# Mutating a nanobody against a PilZ domain-containing protein

The starting design was a nanobody that rested its three binding loops, CDR1 to CDR3, against strands and neighboring loops of a PilZ domain-containing protein from Betaproteobacteria. All structures and outcomes described here were computed, and none was measured in an assay.

Target sequence: MDRMTERRRDRRIPLGCKVGIRLEGQAAPVVGTCVELSVGGLTIHSSHVPRMDEVFEIAVLPPEPGGVYQPLHARVRVRRCDGLAQPGLYAMGVEIVEVIK

Starting nanobody: QVQLVESGGGLAQAGGSLRLSCAASGRTSSILTMAWFRQPPGKEREFVAAGLRIFGSTYYADSVKGRFTISRDNAKNTVYLQMNSLKPEDTAVYYCAANRSFGFTSEEDYDYWGQGTQVTVSS

A model of the two together, with the target as the first chain:
Amino acid sequence: MDRMTERRRDRRIPLGCKVGIRLEGQAAPVVGTCVELSVGGLTIHSSHVPRMDEVFEIAVLPPEPGGVYQPLHARVRVRRCDGLAQPGLYAMGVEIVEVIK
Amino acid sequence: QVQLVESGGGLAQAGGSLRLSCAASGRTSSILTMAWFRQPPGKEREFVAAGLRIFGSTYYADSVKGRFTISRDNAKNTVYLQMNSLKPEDTAVYYCAANRSFGFTSEEDYDYWGQGTQVTVSS
């Protein structure tokens, strides 16, 4: 928690945590990066082409996978969709609808 | 430190079944993916199956899909490989593997490896 919100605006801090995106019809999750925490949500970069209001599960891994913190497993809804300069890479702002235990 | 110990290997006849087990011990709480790989005689080690603790996702190599089933008992920190309809080409040393991140079909995805258990399928 604290590590993920610290120094959000310092671009020399290593990129955020890995995020698995569970999409229907795909056996393996799409792996992206959480690049920012926002009020009530996250910004995720991945190869998934987001659609507004799309709902799915994600798992956000802690920045130190060998540490004691568990992944955040949540159901989210897409609230913002953006393309990025790199082809095939997209940004989405997602709202956490439910934290899954 | 995570230790993986496989068991359940042995000799089977074609068409038969075997169930492999892989028990994890040590600092297991952050293990996210557990997988099975196999090394047939004289060949490179190849992916067989993987299970992700979160989402309940499972993945299989095409050669075993429909015949093998990976499952996980999180309370025991154990993963299983149920192998049905065995074929002579399933003969291999089977290895359990694990990591603390998302893993798929590459050996490089996995940080921890067991010693392997021999499976031999005769016709």
């Amino acid at each position: 928690m604290d590590r993920m919100t610290e120094r959000r605006r310092d671009r020399r801090i290593p990129l955020g945590c890995k995020v698995g995106i569970r999409l229907e019809g795909q056996a393996a999750p799409v792996v992206g990066t959480c690049v920012e925490l926002s009020v009530g949500g996250l910004t995720i970069h991945s190869s998934h082409v987001p659609r507004m209001d799309e709902v799915f599960e994600i798992a956000v891994l802690p920045p130190e996978p060998g540490g004691v913190y568990q992944p955040l497993h949540a159901r989210v809804r897409v609230r913002r969709c953006d393309g990025l300069a790199q082809p095939g890479l997209y940004a989405m702002g997602v709202e956490i609808v439910e934290v899954i235990k | 430190q995570v230790q993986l110990v496989e068991s359940g290997g042995g000799l089977a006849q074609a068409g038969g079944s075997l169930r492999l087990s892989c028990a994890a011990s040590g600092r297991t709480s952050s293990i996210l993916t557990m997988a099975w790989f196999r090394q047939p005689p004289g060949k490179e080690r190849e992916f067989v199956a993987a299970g992700l603790r979160i989402f309940g996702s499972t993945y299989y190599a095409d050669s075993v899909k429909g015949r093998f089933t990976i499952s996980r008992d999180n309370a025991k920190n154990t993963v299983y490989l149920q192998m049905n309809s065995l074929k002579p080409e399933d003969t291999a040393v089977y290895y359990c593997a694990a990591n603390r991140s998302f893993g798929f079909t590459s050996e490089e995805d996995y940080d921890y490896w067991g010693q392997g258990t021999q499976v031999t399928v005769s016709s």

Residues are numbered sequentially along each chain, without an antibody numbering scheme.

In the binder's CDR2, Ile54 and Phe55 lay against the target's strands, while Leu52 and Tyr59 met its loop around Pro29. In CDR3, Phe102 covered the area around target Val19 and Val31, and Phe104 touched target Ala28. The binder's Ser29, Ser30, Arg53 and Arg100 reached the target loop running from Pro65 to Gln70. Each variant was made from the running best and compared with it.

## 1. Ser57 to Thr and Thr58 to Val

Both CDR2 residues only grazed target Ala27. Predicted binding was weaker with these mutations. Neither replacement held a steady contact, the nanobody shifted, and its Leu52 left target Pro29. An added methyl group or a lost hydroxyl may have disturbed the loop, but the effects could not be separated.

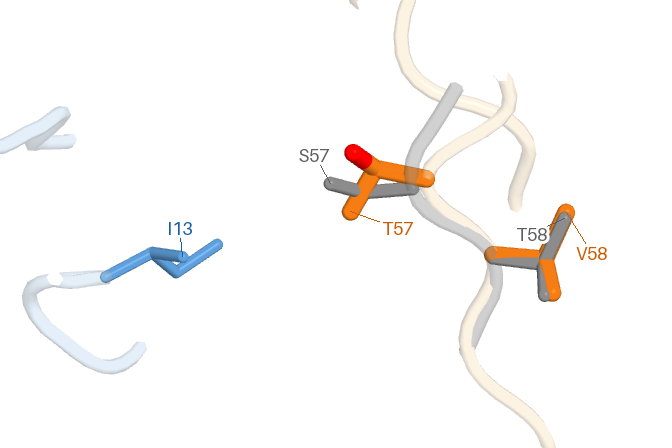
Ser57 to Thr and Thr58 to Val near target Ile13, with the old binder overlaid on the new pose; old side chains are gray, new ones orange and target residues blue. Each close-up shows one of several predicted models, with close polar atoms joined by dashes; only those that persist from model to model count as bonds in the text.

## 2. Phe55 to Leu and Thr58 to Ser

Phe55 nestled among target Gly20, Arg22, Pro29, Glu57, Ile58, Ala59 and His73, and its backbone hydrogen-bonded to Arg22. Thr58 only brushed target Ala27. Predicted affinity decreased sharply, and the variant could not be placed reliably. Losing the broad aromatic ring was a plausible cause, although the serine may have contributed.

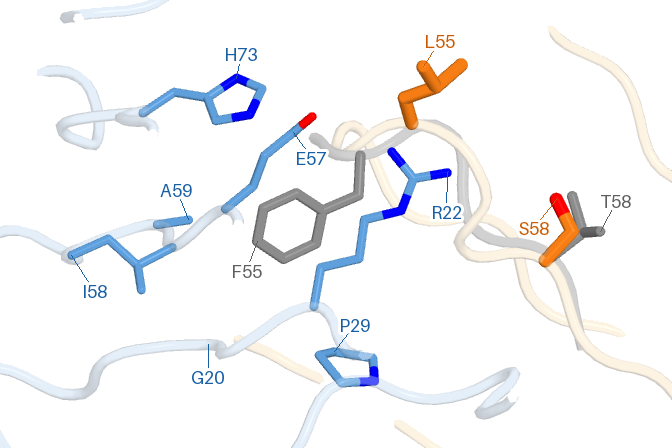
Phe55 to Leu and Thr58 to Ser, overlaid on the earlier pose near target Gly20, Arg22 and His73.

## 3. Ser101 to Arg

This small CDR3 residue made glancing contact with target Lys18 and Leu61. The mutation was computed to be highly unfavorable, leaving no dependable binding orientation. Arginine's long side chain may have been hard to accommodate, and its positive charge would have lain near that of Lys18.

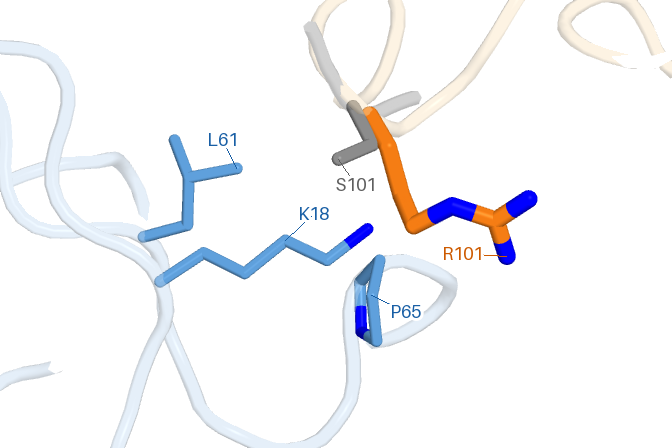
Ser101 to Arg, overlaid on the earlier pose near target Lys18, Leu61 and Pro65.

## 4. Ile54 to Leu and Phe55 to Tyr

Ile54 rested on target Ala59, Pro71 and His73, beside the patch covered by Phe55. The modelled interface deteriorated severely, and the binder's position became uncertain. Both mutations were conservative, one moving a branch point and the other adding a hydroxyl, so this part of CDR2 seemed sensitive to exact shape.

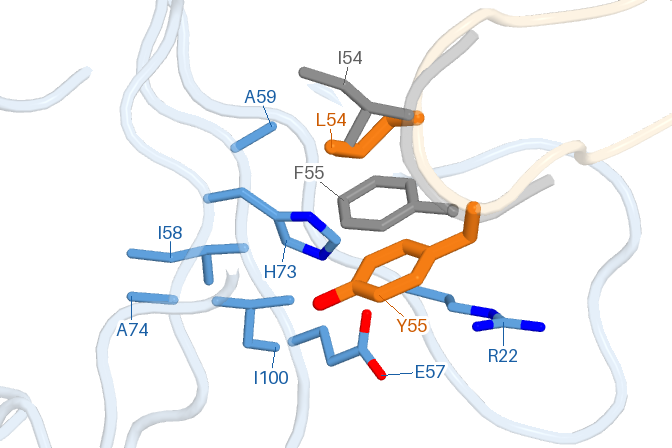
Ile54 to Leu and Phe55 to Tyr, overlaid on the earlier pose near target Arg22, Ala59 and His73.

## 5. Leu32 to Gly and Tyr59 to Asn

Leu32 in CDR1 leaned on target Leu61, while Tyr59 covered target Ala27, Ala28 and Pro29. Predicted affinity increased, and this variant became the running best.

Gly32 scarcely reached Leu61, and Asn59 had no consistent partner. Elsewhere, the binder's Ser57 gained a hydrogen bond to target Arg22, Phe102 reached target Lys18, and Arg100 moved from target Pro65 and Gly66 to Glu64. Removing bulk may have let the loops settle differently, although neither mutation could be credited alone.

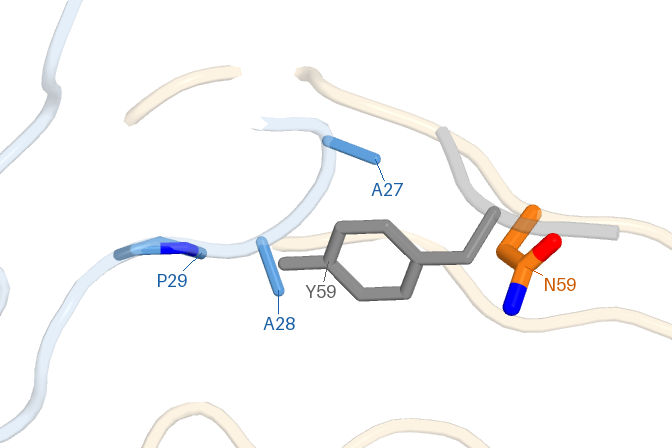
Tyr59 to Asn beside target Ala27, Ala28 and Pro29.

## 6. Ser101 to Met

Ser101 now lightly touched target Lys18, Val31 and Leu61. With methionine there, predicted binding was much weaker and no convincing complex emerged. Because methionine is uncharged, repulsion could not explain both this result and the arginine one. A long, flexible side chain seemed the likelier shared problem.

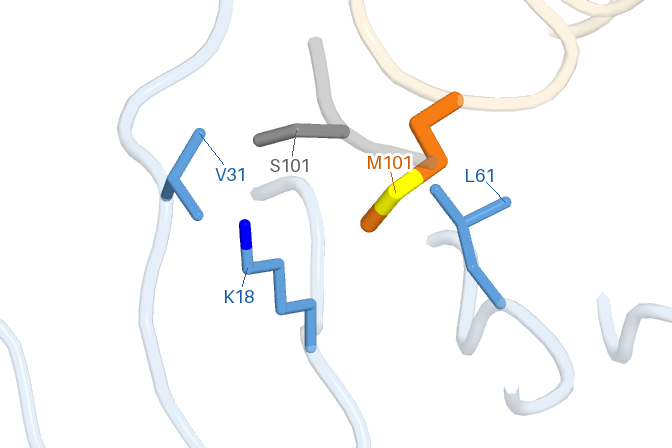
Ser101 to Met beside target Lys18, Val31 and Leu61.

## 7. Phe55 to Met and Phe102 to Tyr

Phe55 retained its original contacts, and Phe102 spread over target Lys18, Val19, Gly20, Pro29, Val31, Ala59 and Leu61. The pair of mutations was computed to be very unfavorable, with no reliable pose. Methionine lacks a flat ring, and tyrosine brings a hydroxyl to a largely nonpolar surface; either could have been responsible.

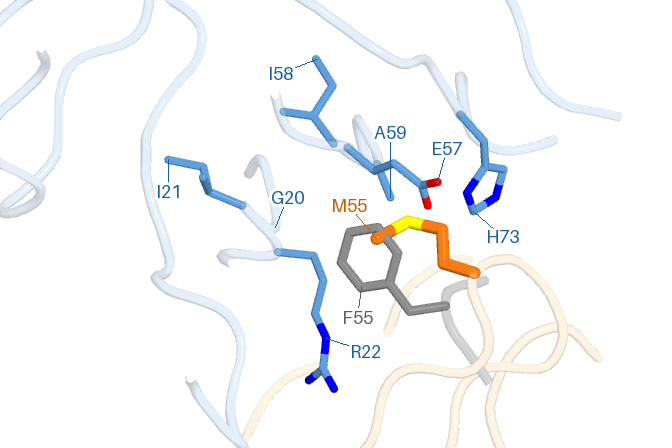
Phe55 to Met among target Gly20, Arg22, Ala59 and His73.

## 8. Gly32 to Met

Gly32 made only marginal contact with target Leu61. Predicted affinity decreased. Methionine packed against target Leu61 and Pro71, and the binder's Ser101 gained a hydrogen bond to Lys18. However, the contacts that Ser57, Arg100 and Phe102 had acquired in variant 5 disappeared. Bulk at position 32 apparently gained local packing at the expense of the wider fit.

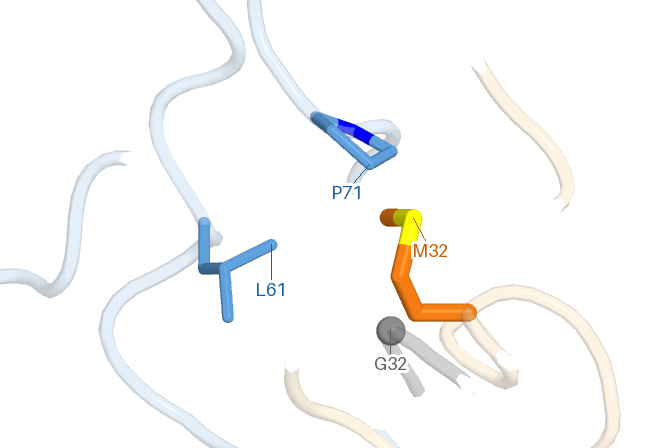
Gly32 to Met beside target Leu61 and Pro71.

## 9. Phe55 to Leu and Ser101 to His

Phe55 spanned the target surface from Pro29 to His73, while Ser101 skimmed target Lys18, Val31 and Leu61. The modelled interface deteriorated, though the complex still formed. Leu55 kept the backbone hydrogen bond and much of the packing but lost Pro29 and His73. His101 lay against Lys18, and the binder's Ser57 lost its bond to Arg22.

Leucine's shorter reach probably contributed to the decline. The milder outcome than in variant 2 could have reflected the different accompanying mutation or the altered background.

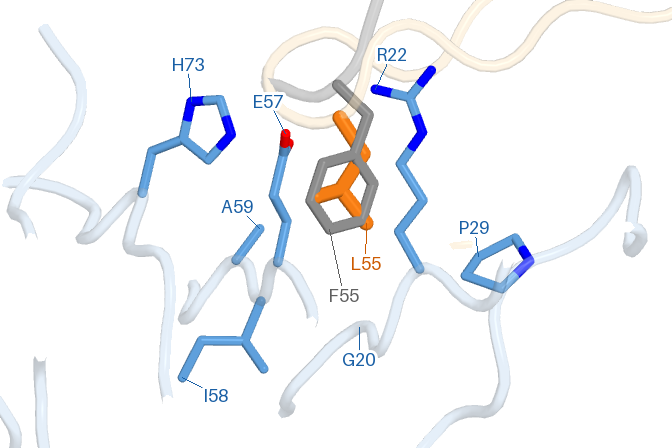
Phe55 to Leu among target Gly20, Arg22, Pro29 and His73.

## 10. Phe55 to Tyr

This mutation added only a hydroxyl to the ring lying among target Gly20, Ala59 and His73. Predicted binding was far weaker, and the nanobody had no well-defined placement. The site may have lacked room or a hydrogen-bonding partner for the hydroxyl. Tyrosine alone could therefore have accounted for variant 4.

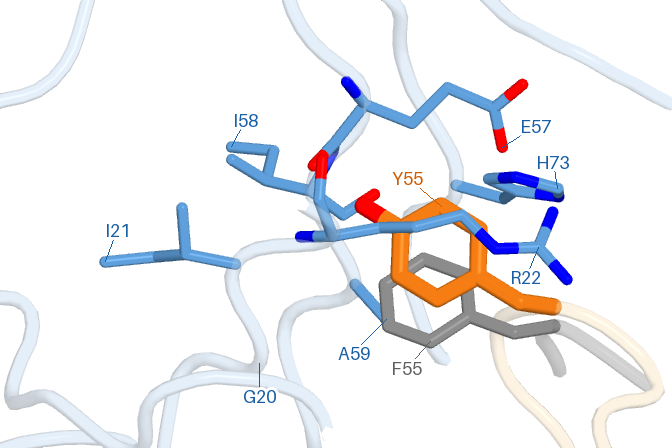
Phe55 to Tyr, overlaid on the earlier pose near target Gly20, Ile58 and His73.

## 11. Ile54 to Ala

Ile54 packed against target Ala59, Pro71 and His73. Predicted affinity decreased steeply when it was shortened. Alanine hardly reached Ala59 and His73, and although the binder's Arg53 picked up Pro71, Ser57 lost target Arg22 and Phe102 lost target Lys18. Isoleucine's branched hydrocarbon probably both filled this surface and steadied the surrounding contacts.

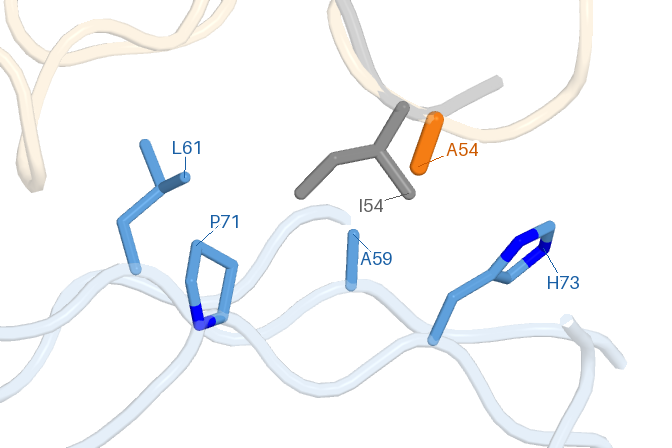
Ile54 to Ala beside target Ala59, Leu61, Pro71 and His73.

## 12. Phe104 to Arg

Phe104 in CDR3 rested on target Ala28. The modelled interface deteriorated drastically, and no trustworthy pose was found. The target's Ala27, Ala28 and Pro29 have small nonpolar side chains, which presumably offered little to a long, charged residue.

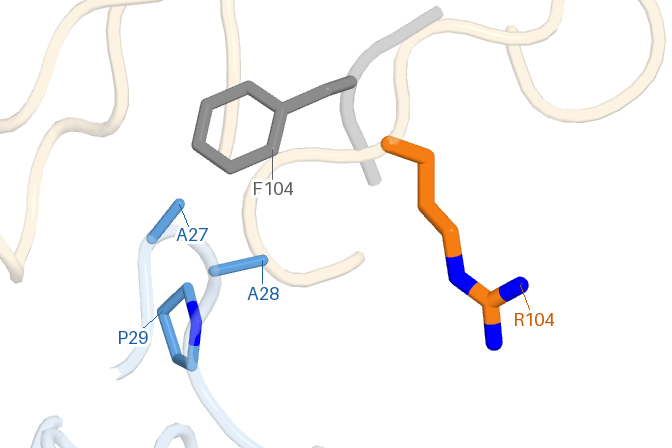
Phe104 to Arg, overlaid on the earlier pose near target Ala27, Ala28 and Pro29.

## 13. Phe104 to Leu

The same ring, lying on target Ala28, was exchanged for a branched aliphatic group. Predicted binding was stronger, and this variant became the running best, carrying Gly32 and Asn59 with it.

Leu104 packed against both Ala27 and Ala28, suggesting that a compact hydrophobic group suited this loop. In CDR1, Ser29 and Ser30 also gained hydrogen bonds to target Glu64. These formed away from the mutation, perhaps through a small adjustment of the whole interface.

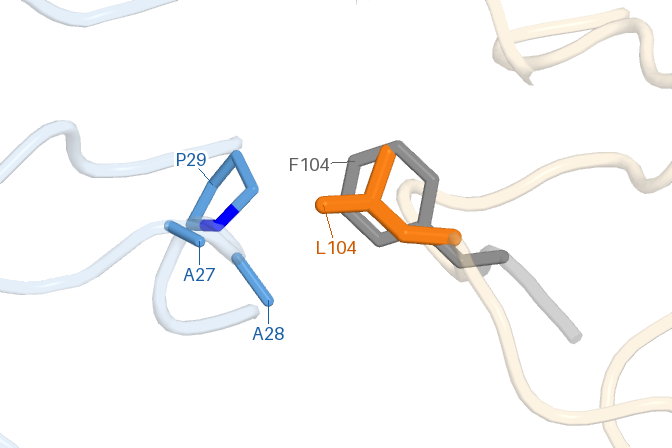
Phe104 to Leu beside target Ala27, Ala28 and Pro29.

## 14. Phe55 to Gln

Phe55 still lay across target Gly20 and Ala59, bordered by Arg22, Glu57 and His73. Glutamine was computed to be strongly unfavorable, and the binding geometry became unreliable. Despite the polar neighbors, a flexible amide apparently could not replace the ring's nonpolar packing.

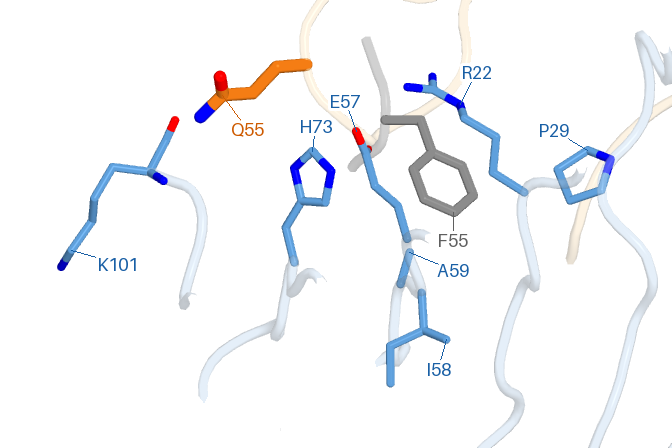
Phe55 to Gln, overlaid on the earlier pose near target Arg22, Glu57 and His73.

## 15. Phe55 to Asp

This mutation put a negative charge where the ring had contacted target Arg22 and Glu57. Predicted affinity decreased greatly, with no credible pose. Any attraction to Arg22 was probably outweighed by lost packing, the cost of removing water from the carboxylate, and the nearby negative charge of Glu57.

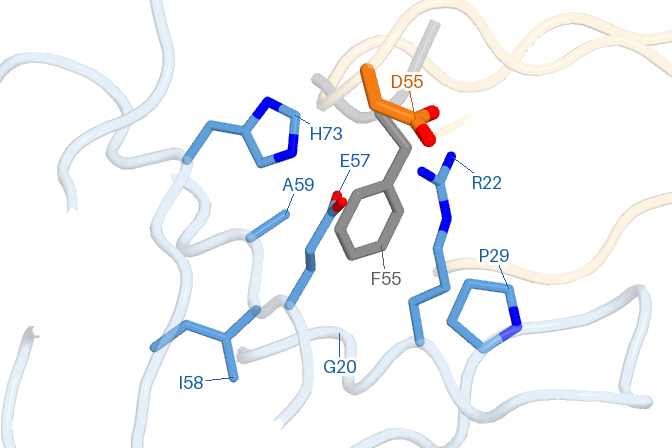
Phe55 to Asp, overlaid on the earlier pose near target Gly20, Arg22 and Glu57.

## 16. Ile54 to Phe and Phe55 to His

Ile54 now touched target Leu61 as well as Ala59, Pro71 and His73, and Phe55 held its usual place. Predicted binding was much weaker, and the complex could not be modelled with confidence. A larger residue at 54 might have crowded the site, while histidine offered a smaller, more polar ring at 55. Their contributions remained unresolved.

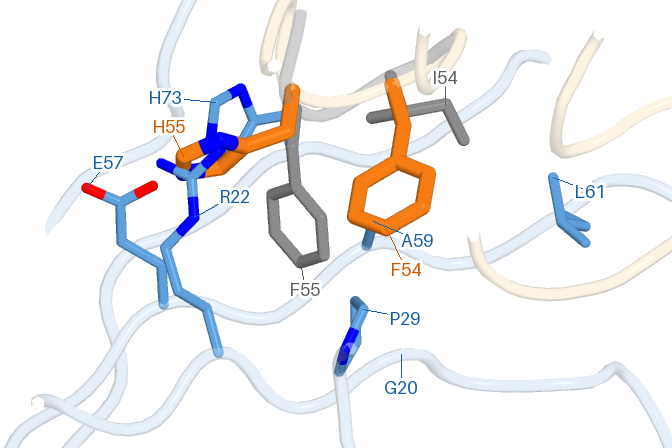
Ile54 to Phe and Phe55 to His, overlaid on the earlier pose near target Ala59, Leu61 and His73.

## 17. Phe55 to Tyr

Tyrosine again replaced the ring between target Pro29 and His73, this time with Leu104 present in the binder. The modelled interface deteriorated badly, leaving the pose uncertain. As in variant 10, the hydroxyl appeared not to fit, regardless of the change in CDR3.

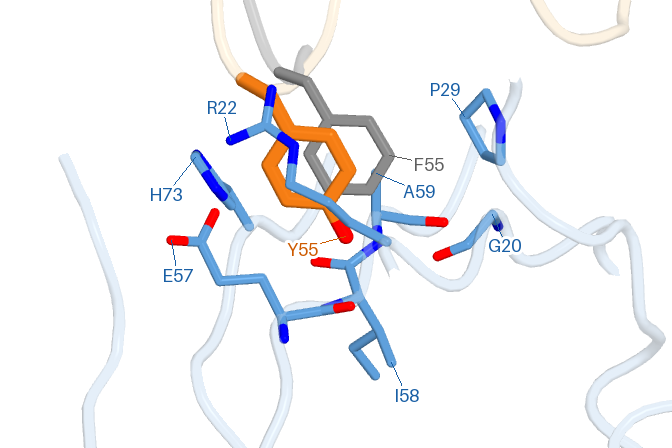
Phe55 to Tyr, overlaid on the earlier pose near target Gly20, Pro29 and His73.

## The final design

Variant 13 was the best overall, combining Leu32 to Gly, Tyr59 to Asn and Phe104 to Leu. Its predicted binding was far stronger than that of the starting design, and its interface was modelled with confidence.

Final nanobody: QVQLVESGGGLAQAGGSLRLSCAASGRTSSIGTMAWFRQPPGKEREFVAAGLRIFGSTNYADSVKGRFTISRDNAKNTVYLQMNSLKPEDTAVYYCAANRSFGLTSEEDYDYWGQGTQVTVSS

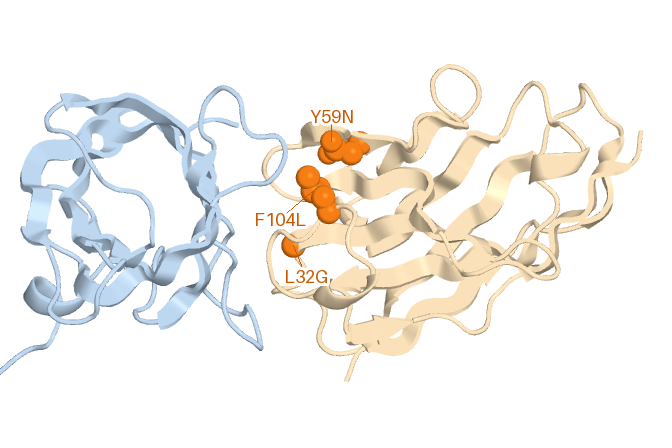
The final complex, with the target pale blue, the binder pale orange and side chains that differ from the start shown as orange spheres.

## What this target wants from a binder

The predictions favored a hydrophobic core of binder residues Ile54, Phe55 and Phe102 against the target's strands. Position 55 preferred phenylalanine, spanning target Gly20 and Ala59 while its backbone bonded to Arg22. Position 54 suited isoleucine against target Ala59, Leu61, Pro71 and His73. Phe102 packed broadly around target Val19 and Val31, although it was never mutated alone.

Around this core, the models favored compact, nonpolar leucine at 104 against target Ala27 and Ala28, small serine at 101, and glycine at 32, which arrived together with Asn59. In the final model, target Glu64 anchored the polar edge, hydrogen-bonding to the binder's Ser29 and Ser30, packing against Arg27 and forming a salt bridge with Arg100.

The predictions argued against replacing Phe55, even with tyrosine, and against trimming Ile54 to alanine. They also disfavored long, flexible side chains at 101, arginine at 104 and bulk at 32, where extra local packing came with weaker predicted binding.